Engineer: What surface does this 90-residue minibinder cover? The target is a putative pyridoxamine 5'-phosphate oxidase domain-containing protein from Pseudomonadota.

Target: MLNAAHAAFIGRYTSMSVAARDARNHPVVGRALGCRVSESRSRLTVFLSASRAAPVLACLKENGAIALAVTRPTTNETLQLKGAVVEILPLAAADAAEMAAYRESFVAELTSLGYGREFSKGVLAGNEDSVAVVVELVSVFDQTPGPRAGTRMEGRT

Starting binder: MSDIIIVAIAYPAESRYGVAEVYDDDDGELLGTVSFRVDEDLEVEDVDVNGEGIDRDVIVDYLNEEGLSDVLDLDDDDLKVTESFTKLTR

Structure prediction before any mutation:
Amino acid sequence: MLNAAHAAFIGRYTSMSVAARDARNHPVVGRALGCRVSESRSRLTVFLSASRAAPVLACLKENGAIALAVTRPTTNETLQLKGAVVEILPLAAADAAEMAAYRESFVAELTSLGYGREFSKGVLAGNEDSVAVVVELVSVFDQTPGPRAGTRMEGRT
Amino acid sequence: MSDIIIVAIAYPAESRYGVAEVYDDDDGELLGTVSFRVDEDLEVEDVDVNGEGIDRDVIVDYLNEEGLSDVLDLDDDDLKVTESFTKLTR
């Protein structure tokens, strides 16, 4: 689903927000604390705080539908990813290091734009109670502001 | 006397309900969420603030003036989310 450029883009120097919805199609929103792309690039594992993203997790457990916005703040390059949750797992041993590396890159991006350092760190609070949400990706859209915003993108190649 | 930052807005177009996630500009504390409905004139209604330190009128003005434009222009009626990192002051 993701091409190699998408996979290289997603994991560092980005901001990630996630959305889910309840049975009445009312949305919930939360913040991802990092991610990793599967080797085949068909899946994305997203790290969410169990406490801060509790409303999102509740919806995902009921109906797995998920949308993600991944933005590079310094360029405004943005992808919208849509998929279905396959499972929600405890963090694997290597996930804490991945989250820490993501956090460093996020703080660097936001502080380079003039956001406060304490703001940038605080937005990503919740690492200690995080879970891993495994998403099977269905579609990718270019949402970079401009004439092609909202365009569905084909994977590969 | 902190300003606030709206970080993300989620909107499934079919229900016309949306939610914005709001953070404290000073320390990045999650202040809460603002849920709303968009009426047929593309104005927000049924606004419900869930959290502390969020001025309802500031959020309503932002949403009506600019906050929904990118989300409402999408031709996809499925669940979607945008990021804004918009600082709001009183």

Analyst: It covers a face of strands and a neighbouring helical patch around target F119. The structures, and every gain, loss or neutral effect, are computational estimates rather than measurements.

Engineer: True or false: A to L at position 10, with D to Q at 27, weakens predicted binding.

Analyst: True. Binder A10 rests against target V29, whereas leucine only grazes target P27, and binder I5 loses target Y115 and F119. Leucine may fit poorly. Q27 stays peripheral.

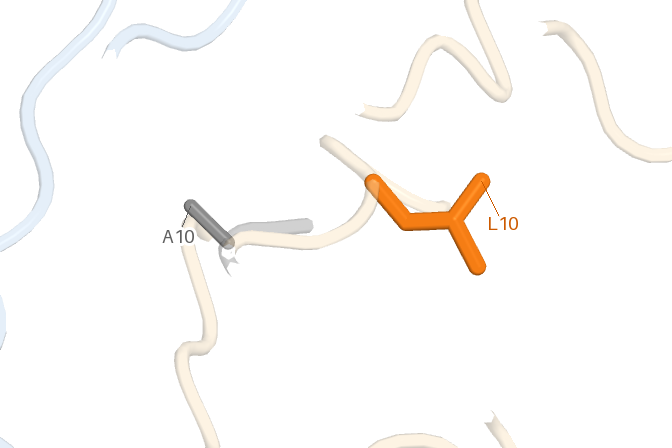
A to L at position 10, old side chain gray and new orange; target residues, blue in close-ups, are too distant to draw. These views use one predicted model apiece and draw its polar contacts as dashes; the text follows the consensus of the predictions, so the two can differ.

Engineer: Would G to S at position 28, with L to A at 30, impair recognition?

Analyst: Yes, according to the prediction. Both positions only skim the target, but binder E21 loses target G30. The cause is unclear.

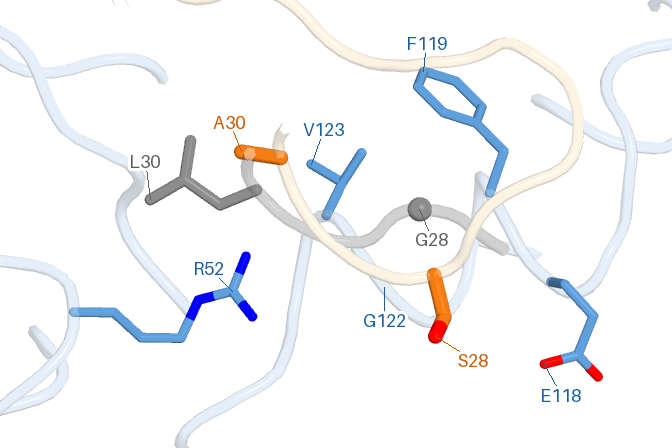
G to S at 28 and L to A at 30, with target R52, E118 and F119.

Engineer: Does E to A at position 21, with L to E at 79, compromise recognition?

Analyst: Yes, predicted recognition suffers. Alanine largely gives up target V29 and G30. Binder E79 forms a salt bridge with target R21 but abandons target A19, I66 and A67, a nonpolar patch that probably suits leucine better.

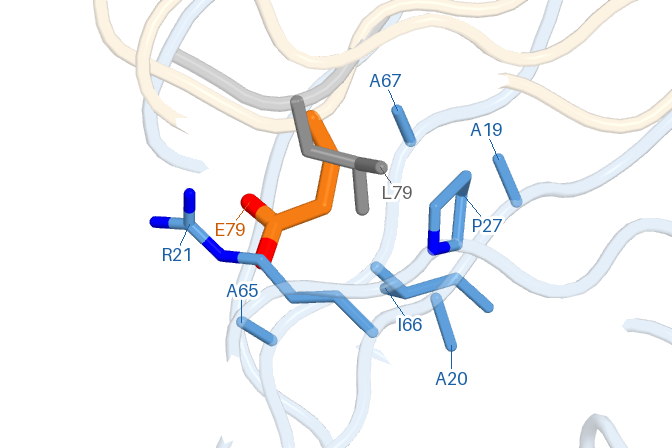
L to E at 79, with target A19, R21, I66 and A67.

Engineer: Will Y to E at position 23, with D to W at 24, bind worse?

Analyst: Yes, worse in the model. Binder position 23 trades packing against target V123 for a salt bridge with target R31, while W24 hardly reaches the target. The charge pair may not repay the lost hydrophobic contact.

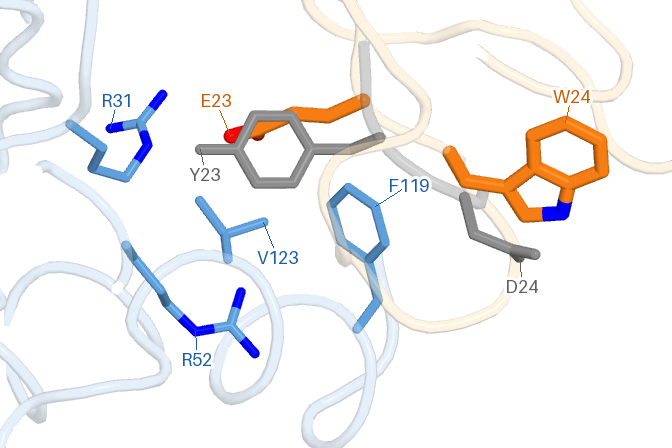
Y to E at 23 and D to W at 24, with target R31, F119 and V123.

Engineer: Your verdict on Y to E at position 17, with L to I at 79: help, hindrance or neither?

Analyst: Neither, computationally. Binder position 17 shifts from target H26 to P27. Isoleucine loses target I66 and A67 but keeps A19, A20 and the backbone hydrogen bond to K82, and adds R21. The starting binder remains the working design.

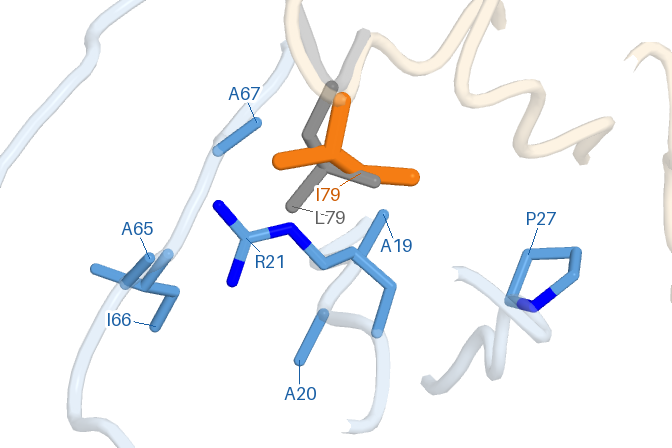
L to I at 79, with target A19, A20 and R21.

Engineer: True or false: G to A at position 18, with L to W at 79, weakens binding.

Analyst: False; predicted binding barely shifts. Binder A18 stays marginal. Tryptophan adds packing with target R21, A65 and K82, while binder D76 loses its salt bridge to K82. The site apparently accepts bulk, but the variant is not kept.

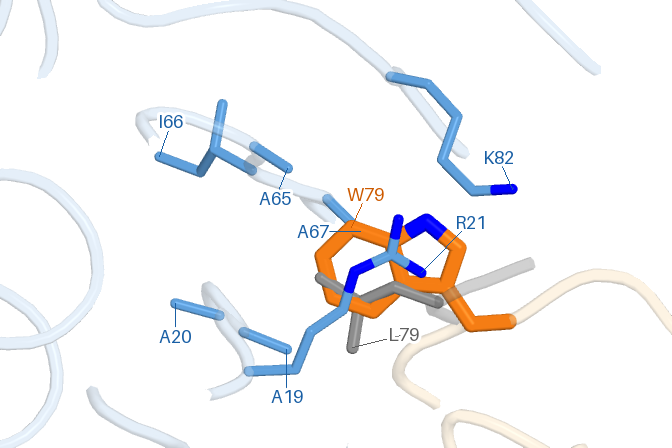
L to W at 79, with target R21, A65 and K82.

Engineer: E to D at position 14, with K to L at 80, would impair recognition. True?

Analyst: Not true; modelled recognition holds steady. Binder position 14 still brushes target N25, and leucine's new packing against target Q80 brings no evident benefit. Neither substitution is retained.

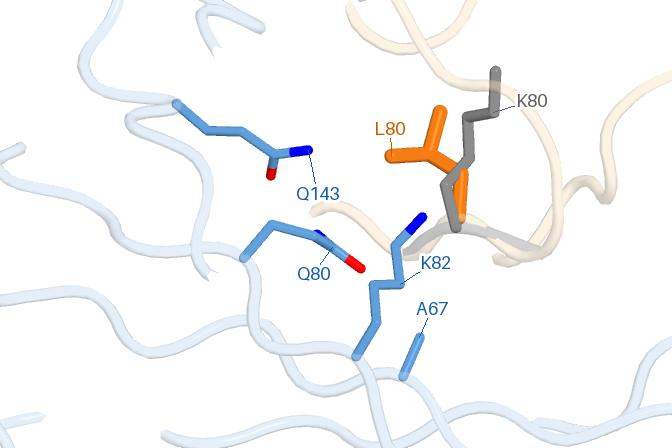
K to L at 80, with target Q80 and K82.

Engineer: Does D to L at position 25, with L to S at 74, compromise recognition?

Analyst: No, predicted recognition is about unchanged. Binder L25 gains target Y115 and F119, while binder F85 loses Y115 and F106, perhaps an even trade. S74 stays peripheral, and the working design stands.

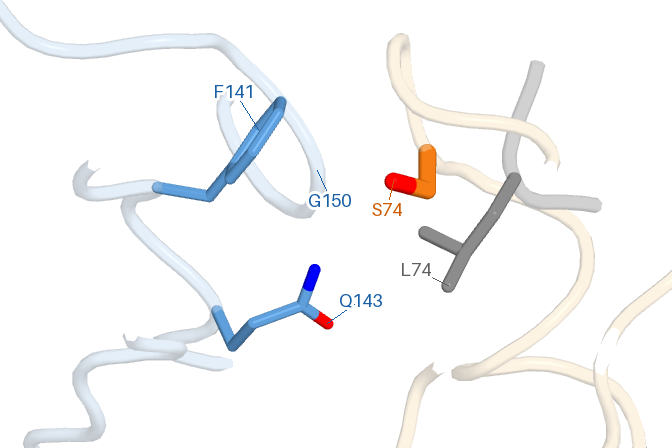
L to S at 74, with target F141, Q143 and G150.

Engineer: Will L to E at position 79, with F to M at 85, bind worse?

Analyst: Yes, it is expected to. Glutamate again exchanges nonpolar contacts for a salt bridge with target R21. Methionine keeps target Y115 but loses S15, F106, L110 and F119. Either substitution could be responsible.

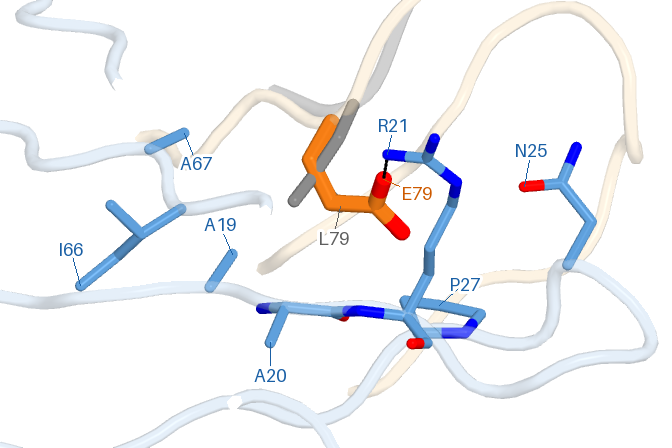
L to E at 79, with target A19, R21 and I66.

Engineer: Is V to I at position 19, with E to R at 83, a help, a hindrance or neither?

Analyst: A predicted hindrance. Isoleucine keeps valine's contacts with target P27, V28 and V29, so position 83 is the likelier cause. Glutamate hydrogen-bonds to target S15, S17 and T71 and pairs with R31. Arginine reverses the charge and loses that network, merely packing against target T71 and P145.

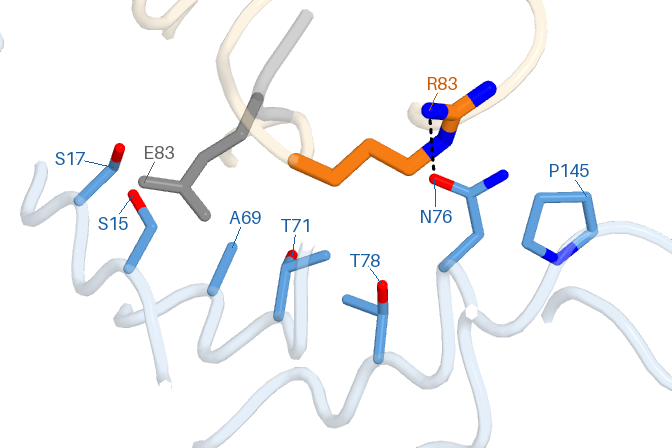
E to R at 83, with target S15, S17, T71 and P145.

Engineer: True or false: A to P at position 20, with F to R at 85, weakens binding.

Analyst: True, in the prediction. Arginine lies against target P73 and Y115, leaving the hydrophobic F106, L110 and F119. Proline remains marginal but may distort its strand, since neighbouring binder V19 loses target V28.

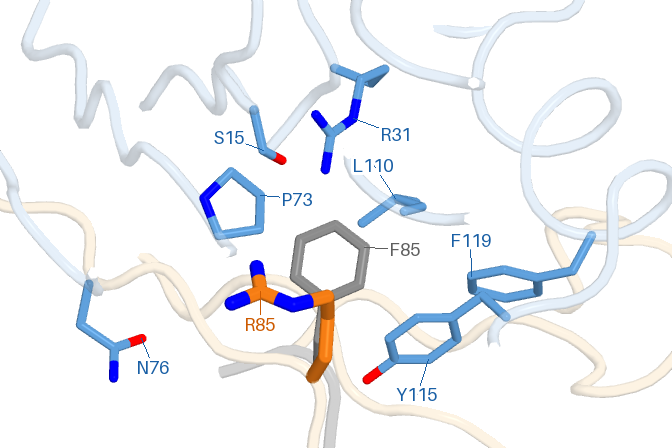
F to R at 85, with target P73, L110, Y115 and F119.

Engineer: Would E to K at position 21, with D to N at 78, impair recognition?

Analyst: Yes, computed recognition declines. Lysine hydrogen-bonds to the backbone of target V29 but loses G30, and asparagine drops the salt bridge with target R21. Removing acids near target arginines may be costly.

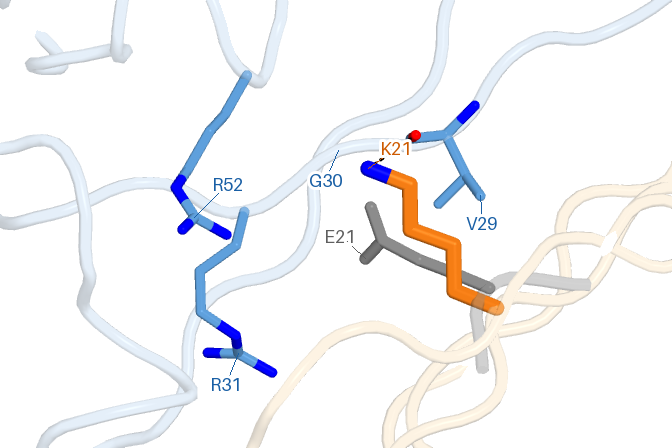
E to K at 21, with target V29, G30 and R31.

Engineer: Does P to Y at position 12, with L to Y at 30, compromise recognition?

Analyst: No, predicted recognition improves, and this becomes the working design. Binder Y12 keeps target N25 and swaps P27 for R21, whose long side chain can suit an aromatic ring. Y30, like leucine, only grazes target R52, so Y12 is the plausible, unproven contributor.

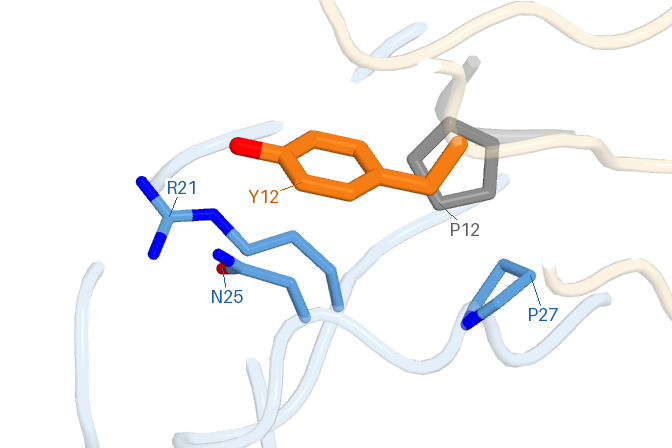
P to Y at 12, with target R21, N25 and P27.

Engineer: Will D to S at position 76, with S to T at 84, bind worse than that?

Analyst: No, it is predicted to bind better, and both substitutions carry forward. Binder position 76 has only glancing contacts before and after, and 84 has no steady ones. However, binder L74 gains a backbone hydrogen bond to target Q143, and binder D75 a salt bridge with target K82. The loop may settle more favorably.

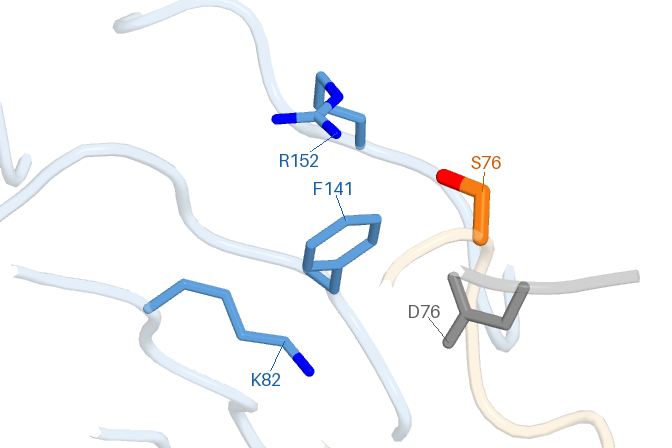
D to S at 76, with target K82, F141 and R152.

Engineer: Your verdict on E to D at position 40, with D to E at 46?

Analyst: Neither help nor hindrance is predicted. Both substitutions preserve charge, at binder positions without lasting target contact. The working design stays.

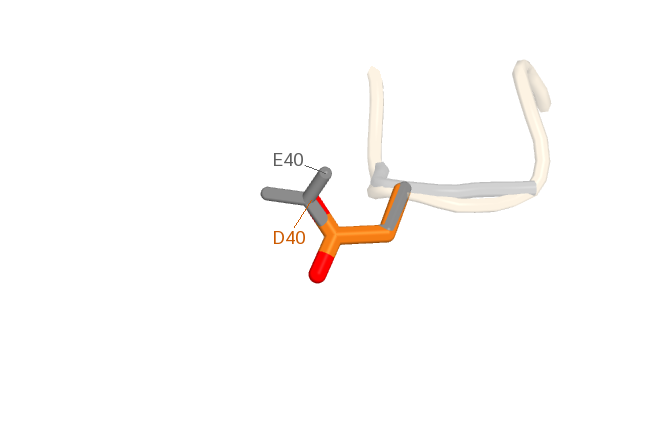
E to D at 40, with no target residue close enough to draw.

Engineer: True or false: E to Y at position 14, with F to V at 85, weakens binding.

Analyst: True, predicted binding is far weaker. Tyrosine loses the hydrogen bond that binder E14 makes to target N25 in the working design. Valine keeps target Y115 but loses S15 and F119, probably for lack of reach. The binder loop's new links to target Q143 and K82 also break, so the blame cannot be divided.

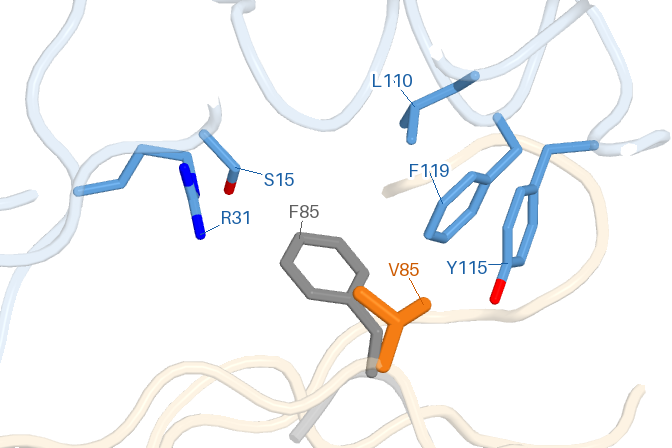
F to V at 85, with target S15, Y115 and F119.

Engineer: Which design is best overall, and what does this target want?

Analyst: The best predicted binder combines Y12, Y30, S76 and T84: MSDIIIVAIAYYAESRYGVAEVYDDDDGEYLGTVSFRVDEDLEVEDVDVNGEGIDRDVIVDYLNEEGLSDVLDLDSDDLKVTETFTKLTR

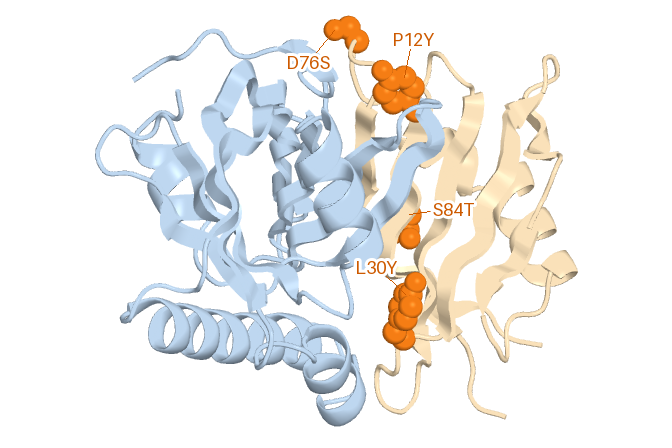
The final complex, target pale blue and binder pale orange, with substituted side chains as orange spheres.

Analyst: Substitutions come in pairs, so individual roles are inferred. The predictions favor a hydrophobic binder residue at 79, alongside V81, with their backbones bonded to target K82 and Q80. They favor glutamate at 83 for target S15, S17, T71 and R31, and phenylalanine at 85 for target Y115 and F119.

Elsewhere, they favor binder A10, V19 and E21 around target V29, Y12 beside target R21, Y23 against target V123, and an acidic loop near target K82 and R152. They argue against trading nonpolar packing for salt bridges at binder 23 or 79, reversing the charge at 21 or 83, and putting a nonaromatic side chain at 85.